# Reading a nanobody interface through its substitutions

Our target is a transcriptional regulator from Spirosoma, or possibly one domain of it.

Target sequence: MSYDPHDRFRAAVRQLCRLPDTASALDITQAFVEVRTEMHCLLDSVEDDDVVPYIPAGRLVEEICKTELVAYLEGDDSALWRLRNKVKQAAKLLP

The site spans a helical surface, running through R36, H40, L43 and D44 and on to V51, V52, I55, G58, R59 and E62, together with an acidic loop from V46 to D50.

The binder is a nanobody, numbered sequentially along its chain, and every substitution is made in it. The starting design is our first running best.

Starting sequence: QVKLEESGGGLVQAGRSLRLSCAASEHTSGYWLMGWFRQAPGKERESVAVIRIRSGGTSYADSVKGRFTISRDNAKKTLYLQMNSLKPEDTAVYYCAAIRLGGEWYESWGQGTQVTVSS

The predicted pose of the binder on its target:
Amino acid sequence: MSYDPHDRFRAAVRQLCRLPDTASALDITQAFVEVRTEMHCLLDSVEDDDVVPYIPAGRLVEEICKTELVAYLEGDDSALWRLRNKVKQAAKLLP
Amino acid sequence: QVKLEESGGGLVQAGRSLRLSCAASEHTSGYWLMGWFRQAPGKERESVAVIRIRSGGTSYADSVKGRFTISRDNAKKTLYLQMNSLKPEDTAVYYCAAIRLGGEWYESWGQGTQVTVSS
């Protein structure tokens, strides 16, 4: 197991982005749940005085959960590429 | 769930100080953090200062370190932001927030208080 929560989060992001466009909604949802889970673990692991730079990434992952993922599950197929792009954006927001 | 109400904003000259207050409707003991965020016209809302509820540890944006101090009075259920050496760049609407982490991410926000720093 990687002890570095940053590496675990990045791995979860890569897993989601590697899934084919034809992947099932279940596979996409499970992969996103892993991204969200690893983000929460990362946020919990950050030193108390270093939290501020991580907040934008955490908030973006939650926004994706409530917007693009919901849109995708409701049948908006174009939401999948927006979801993946924004998950990559969240990774880039990390310090 | 928790309701937040900010106060203490106003117009102030550069170099002066202000103290913002945020009253919470109930204890926030189950929350991950409370903090101050700000949004200037045409810009994204940004984190300014936060307190991690469980530890009491604080974190600041680089732009305010050494000038701003966040603190909390648990008995009064009030969060404070002491803003010293104010600059025109600090002009923004300041929002108080409480964020719950864990199973379900949850954010509570106040209505905001305007801070305007004139040169």
């Amino acid at each position: 197991m990687s002890y570095d929560p940053h590496d675990r989060f990045r791995a979860a992001v890569r897993q989601l982005c590697r899934l084919p466009d034809t992947a099932s909604a279940l596979d996409i949802t499970q992969a996103f749940v892993e991204v969200r889970t690893e983000m929460h673990c990362l946020l919990d692991s950050v030193e108390d005085d270093d939290v501020v730079p991580y907040i934008p990434a955490g908030r973006l992952v939650e926004e994706i959960c409530k917007t693009e993922l919901v849109a995708y599950l409701e049948g908006d197929d174009s939401a999948l590429w927006r979801l993946r792009n924004k998950v990559k954006q969240a990774a880039k927001l990390l310090p | 769930q928790v309701k937040l109400e900010e106060s203490g904003g106003g117009l102030v000259q550069a170099g002066r100080s202000l103290r913002l207050s945020c009253a919470a409707s109930e204890h926030t003991s189950g929350y991950w953090l409370m903090g101050w965020f700000r949004q200037a016209p045409g810009k994204e809302r940004e984190s300014v200062a936060v307190i991690r509820i469980r530890s009491g540890g604080t974190s600041y944006a680089d732009s305010v370190k050494g000038r701003f101090t966040i603190s909390r009075d648990n008995a009064k259920k009030t969060l404070y932001l002491q803003m010293n050496s104010l600059k025109p760049e600090d002009t923004a609407v300041y929002y108080c927030a409480a964020i719950r982490l864990g199973g379900e991410w949850y954010e509570s926000w106040g209505q905001g208080t305007q801070v305007t720093v004139s040169s």

All structures and outcomes here are computed predictions, with no affinity measurement behind them.

## S55A/L101F

S55 in CDR2 hydrogen-bonds to target D48, and L101 in CDR3 rests against target H40 and L43. Does S55A/L101F make the binder bind better?

No, predicted binding is far worse. Alanine cannot make the hydrogen bond. F101 keeps leucine's contacts and adds target D44, but binder S47, V50 and R52 each lose a contact. The missing hydroxyl, the bulkier ring or both could be responsible.

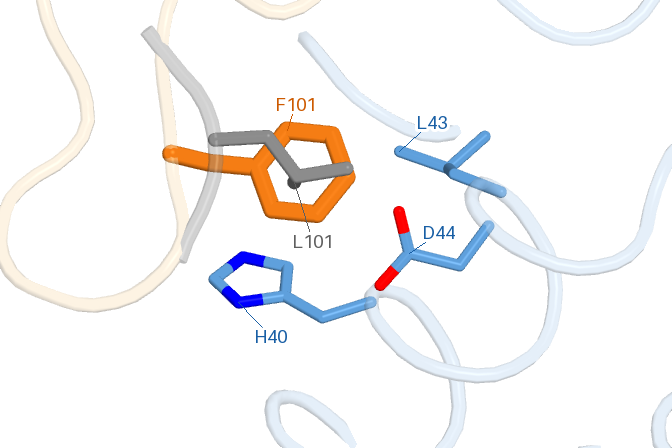
L101F beside target H40, L43 and D44, with the old side chain gray, the new one orange and the target's residues blue. These views use one predicted model apiece and draw its polar contacts as dashes; the text follows the consensus of the predictions, so the two can differ.

## S59N/G102K

S59 in CDR2 nestles against target D49, V51 and V52, hydrogen-bonding to their backbone. The backbone of G102 in CDR3 bonds to target H40. Up, down or flat after S59N/G102K?

Far down, by prediction. The variant cannot be placed reliably, so we have no new contacts to read. Both positions gain bulk, perhaps where there is little room.

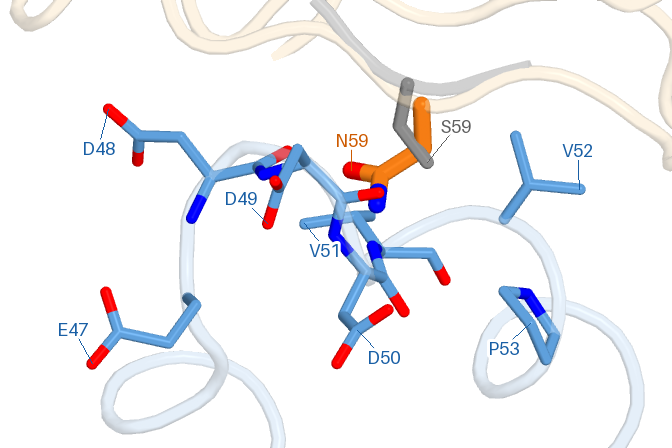
S59N, laid onto the earlier design's pose, near target D49, V51 and V52.

## S59T/E104Y

Binder S59 again begins with its backbone bonds, while E104 in CDR3 only grazes target R36. Would S59T/E104Y bind better or worse than the running best?

Far worse in the prediction, with no dependable placement. Threonine keeps a hydroxyl, but its extra methyl may crowd the target backbone. The tyrosine could also be at fault.

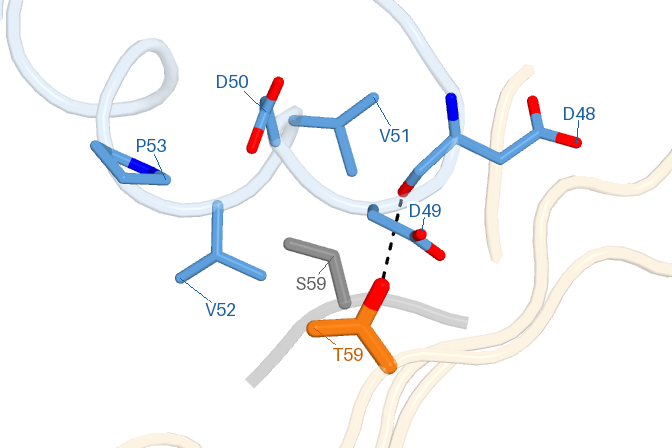
S59T near target D49, V51 and V52.

## L33F/R52K

L33 in CDR1 brushes target V51 and I55. R52 in CDR2 touches target V51, forms a salt bridge with D48 and bonds to the backbone of D44 and V46. Is L33F/R52K an improvement or a regression?

A large predicted regression. F33 reaches target I55, and K52 keeps most of arginine's contacts but loses the D44 bond. Binder W32, S47 and L101 each lose a nonpolar contact, suggesting that the fit has shifted.

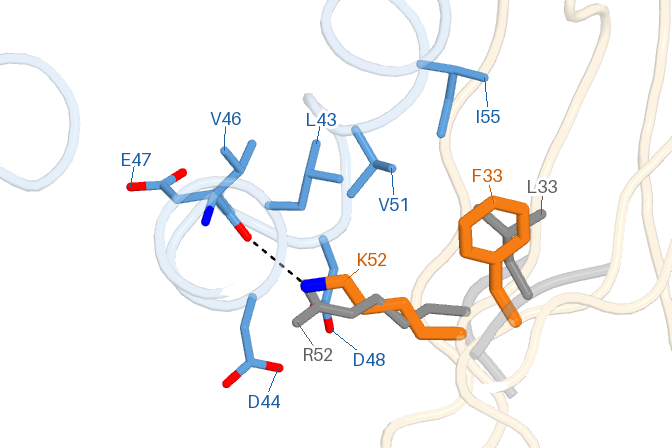
R52K and L33F with target D44, V46, D48, V51 and I55.

## V50K/S55K

V50 in CDR2 sits on target V51, V52 and I55, and binder S55 bonds to target D48. Does V50K/S55K improve binding?

No, binding is expected to be far weaker, and no trustworthy pose emerges. Lysine might seem suited to an acidic loop, but at position 50 it would face a hydrophobic patch, where burying a charge is costly.

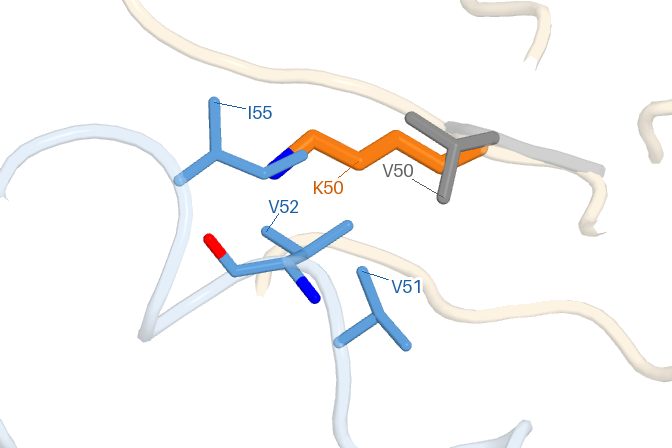
V50K, laid onto the earlier design's pose, facing target V51, V52 and I55.

## L33I/T58K

Binder L33 only skims target V51 and I55, and T58 in CDR2 has just a glancing contact with target D48 and D49. Where does L33I/T58K send binding: up, down or nowhere?

Up, in the prediction, and this becomes the running best. I33 settles against target I55, and binder R52 trades its backbone bond to target D44 for one to L43. K58 remains peripheral. Isoleucine's branching may fit better, and lysine may complement the acidic loop from a distance, but we cannot divide the credit.

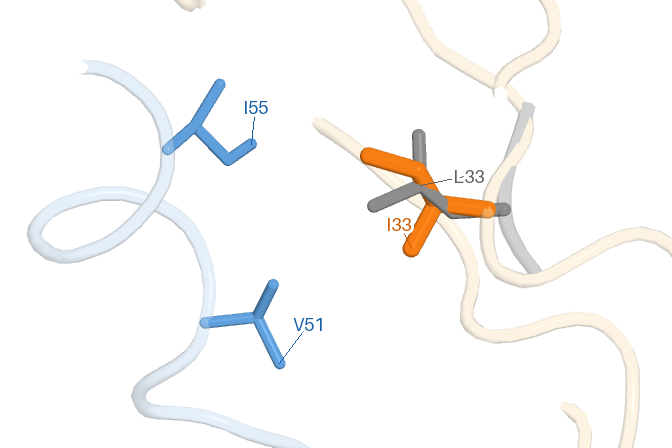
L33I beside target V51 and I55.

## R52K/L101G

Binder R52 now bonds to the backbone of target L43 and V46 and pairs with D48. Binder L101 lies against target H40 and L43. Would R52K/L101G bind better or worse?

Better, by prediction, so both substitutions carry forward. K52 keeps the salt bridge and touches target V51 but loses the backbone bonds, and G101 makes no lasting contact. Binder R54 loses its salt bridge to target D44, and W105 leaves target H40, while the backbone of binder G103 gains a bond to target R36. So many losses hardly explain a gain, though glycine may let CDR3 settle more comfortably.

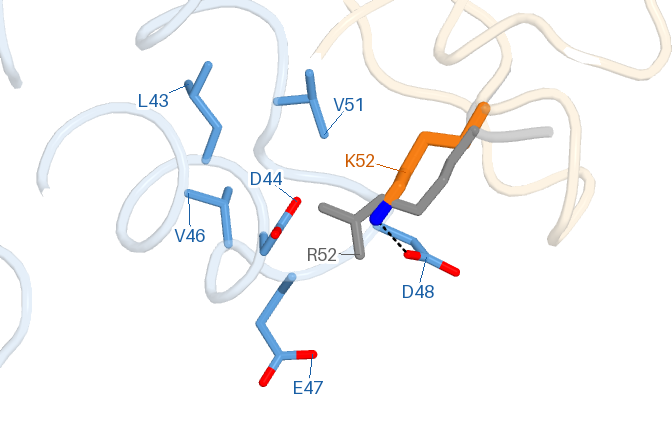
R52K among target L43, V46, D48 and V51.

## G57D/S59I

G57 in CDR2 lies at the fringe of target D48, and binder S59 holds the backbone of target D49, V51 and V52. Is G57D/S59I a step forward or back?

A long step back in predicted binding, with the placement unresolved. Isoleucine removes the hydroxyl and adds bulk, while aspartate brings negative charge toward an acidic loop. Either could hurt.

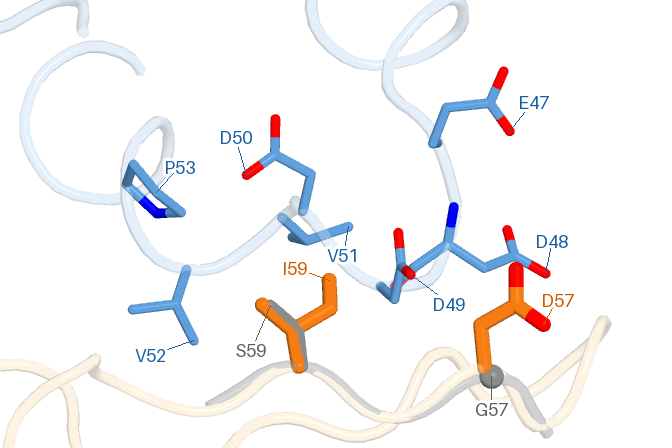
S59I and G57D, laid onto the earlier design's pose, near target D48, D49, V51 and V52.

## G102T/E107D

Binder G102 now just brushes target R36, H40 and E62. E107 in CDR3 lies along target R59 and forms a salt bridge with it. Does G102T/E107D strengthen binding?

No, predicted binding drops sharply. T102 finds no stable contact. D107 pairs with both target R59 and K66 but no longer lies along R59. The extra salt bridge does not rescue the pair, perhaps because the loop needs glycine's flexibility or glutamate's reach.

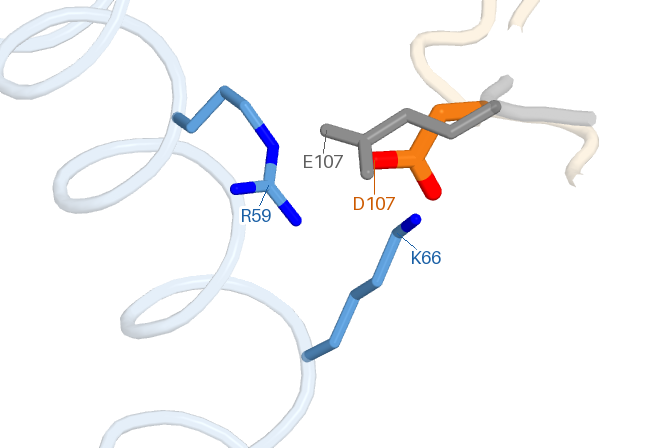
E107D with target R59 and K66.

## G101L/G103F

Binder G101 has no persistent contact, and the backbone of G103 bonds to target R36. Up, down or flat with G101L/G103F?

Down, according to the prediction. L101 regains target L43 and F103 keeps the R36 bond, so the contacts do not explain the decline. Replacing two glycines with large residues may constrain CDR3.

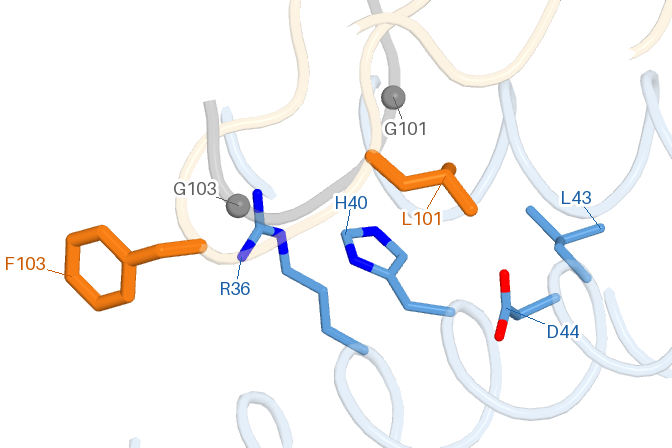
G103F and G101L near target R36, H40 and L43.

## V50I/S55N/G102F

Binder V50 covers target V51, V52 and I55, S55 bonds to target D48, and G102 lightly meets target R36, H40 and E62. Would V50I/S55N/G102F bind better or worse?

Far worse, as modelled, and its position on the target is uncertain. All three side chains grow, so crowding is plausible, though we cannot say where.

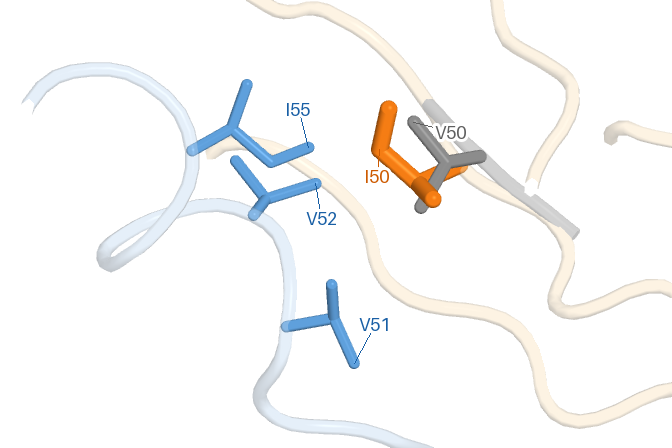
V50I, laid onto the earlier design's pose, against target V51, V52 and I55.

## K58T/W105R

Binder K58 hovers near target D48 and D49. W105 in CDR3 spreads across target L43, G58, R59 and E62. Is K58T/W105R an improvement or a regression?

A large predicted regression, without a reliable pose. Threonine was tolerated at 58 in the starting design, so suspicion falls on the arginine, which replaces a broad ring and brings positive charge near target R59.

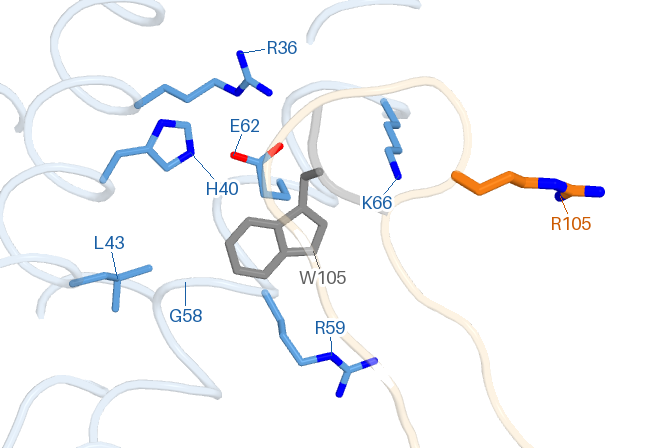
W105R, laid onto the earlier design's pose, near target L43, G58, R59 and E62.

## S55K/W105T

Binder S55 supplies a hydrogen bond to target D48, and W105 covers the surface from target L43 to E62. Does S55K/W105T help binding?

No, computed binding falls steeply, and the variant finds no convincing placement. Threonine is probably too small to cover tryptophan's footprint, and lysine may be too long to replace serine's close bond.

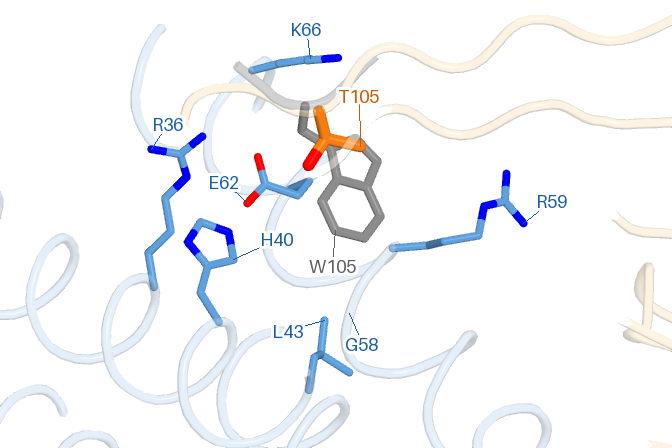
W105T, laid onto the earlier design's pose, near target L43, G58, R59 and E62.

## V50T/G102K

Binder V50 meets target V51, V52 and I55, while G102 sits at the edge of target R36, H40 and E62. Does binding rise, fall or hold after V50T/G102K?

It is predicted to fall a long way, again with no credible pose. Threonine has valine's shape but would put a hydroxyl on the hydrophobic patch. G102K has now appeared in two heavy losses, though never alone.

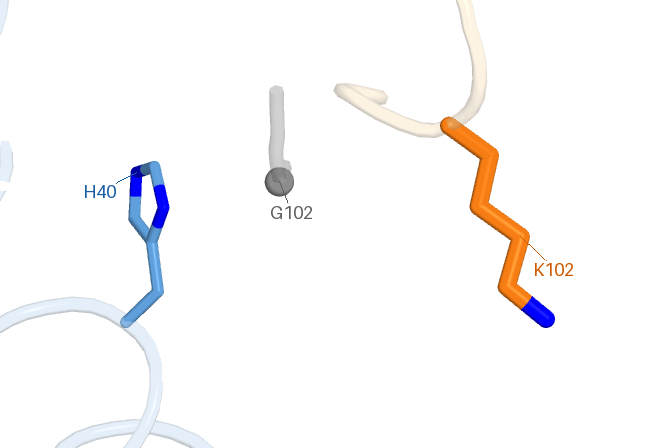
G102K, laid onto the earlier design's pose, near target H40.

## I33M/R54S

Binder I33 leans on target I55, and R54 in CDR2 no longer holds any steady contact. Would I33M/R54S bind better or worse?

Worse, by prediction. M33 still touches target I55 and S54 has no steady partner, so the contacts offer no explanation. Flexible methionine may fit less snugly than isoleucine.

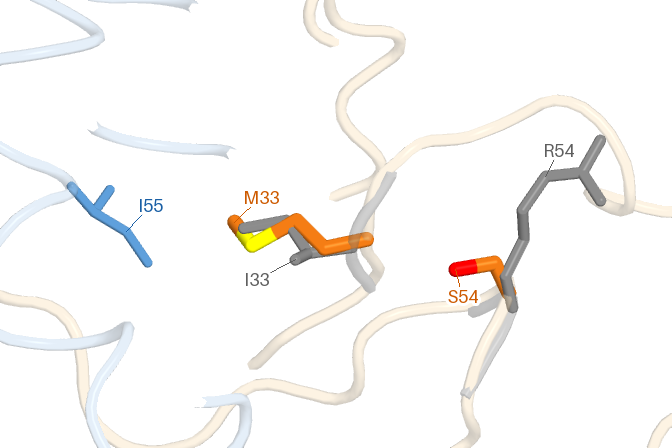
I33M and R54S, with target I55.

## I33N/G103H

Binder I33 makes its nonpolar contact with target I55, and G103 its backbone bond to target R36. Is I33N/G103H a gain or a loss?

A large predicted loss, leaving the pose in doubt. Polar asparagine is probably a poor partner for an isoleucine, and histidine may be too bulky for this part of CDR3.

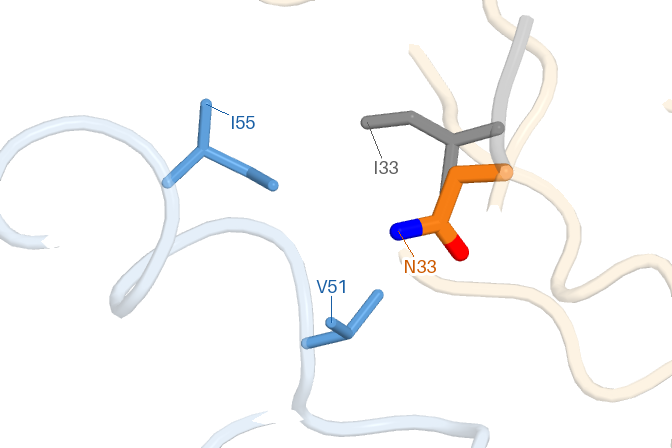
I33N near target V51 and I55.

## K52R/R54S/G103S

Binder K52 touches target V51 and pairs with D48, R54 has no regular partner, and G103 bonds to target R36. Does K52R/R54S/G103S improve binding?

Yes, predicted binding goes up, and this is the new running best. R52 keeps the salt bridge and recovers the backbone bonds to target L43 and V46, plausibly because arginine offers more hydrogen-bond donors. S103 preserves the R36 bond, and S54 still has no steady contact. R54S has now accompanied both a loss and a gain, so its own effect is unclear.

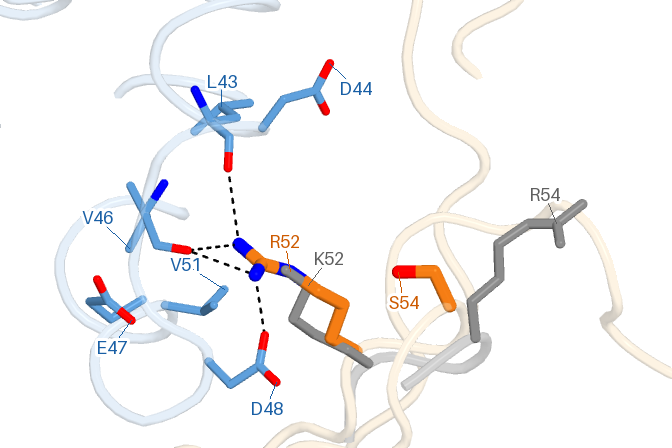
K52R and R54S, with target L43, V46 and D48.

## W32Y/K58L

W32 in CDR1 rests on target L43 and V51, and binder K58 skirts target D48 and D49. Up, down or flat after W32Y/K58L?

Down, in the prediction, so the running best stands. Y32 bonds to the backbone of target L43 but gives up both nonpolar contacts. L58 stays peripheral and lacks lysine's charge. One hydrogen bond may not repay those losses.

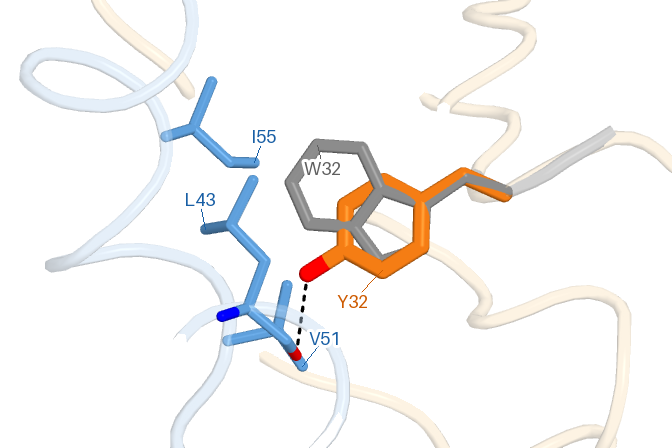
W32Y near target L43, V51 and I55.

## The resulting design

The best design overall comes from the K52R/R54S/G103S trial and differs from the start by L33I/R54S/T58K/L101G/G103S. It is predicted to bind far better than the start, and its interface is modelled with confidence.

Final sequence: QVKLEESGGGLVQAGRSLRLSCAASEHTSGYWIMGWFRQAPGKERESVAVIRISSGGKSYADSVKGRFTISRDNAKKTLYLQMNSLKPEDTAVYYCAAIRGGSEWYESWGQGTQVTVSS

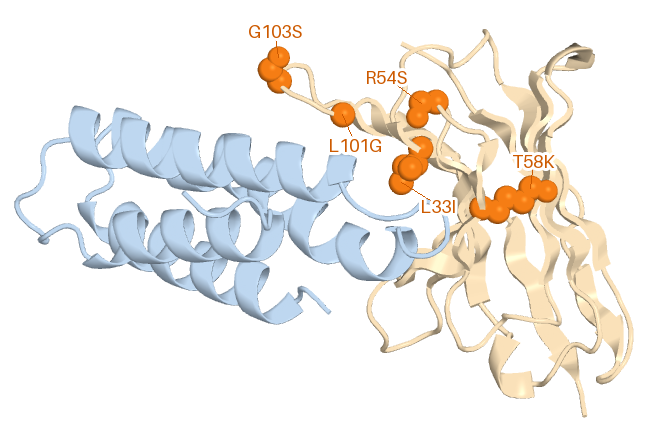
The whole final complex, with the target pale blue, the binder pale orange and the side chains that differ from the start as orange spheres.

## What this target wants from a binder

Since substitutions always came in groups, preferences at single positions remain inferences.

The predictions favor nonpolar cover for target L43, V51, V52 and I55, supplied by binder W32, I33 and V50 with help from framework F37 and S47. Around the acidic loop they favor small hydroxyl side chains at binder 55 and 59, and a positive charge at 52 to pair with target D48. Lysine can serve there, but arginine also bonds to the target backbone. Lysine at binder 58 may add some electrostatic help.

On the helical side, they favor the broad ring of binder W105, with E107, I99 and framework W109 gathered around target R59. Small residues seem to suit binder 101 to 103, with glycine at 102 and the backbone of 103 bonding to target R36.

They disfavor polar or charged residues at binder 33 and 50, larger side chains at 59, bulk at 101 to 103, and replacing either W32 or W105. A new hydrogen bond or salt bridge is not enough to predict a gain if the surrounding fit suffers.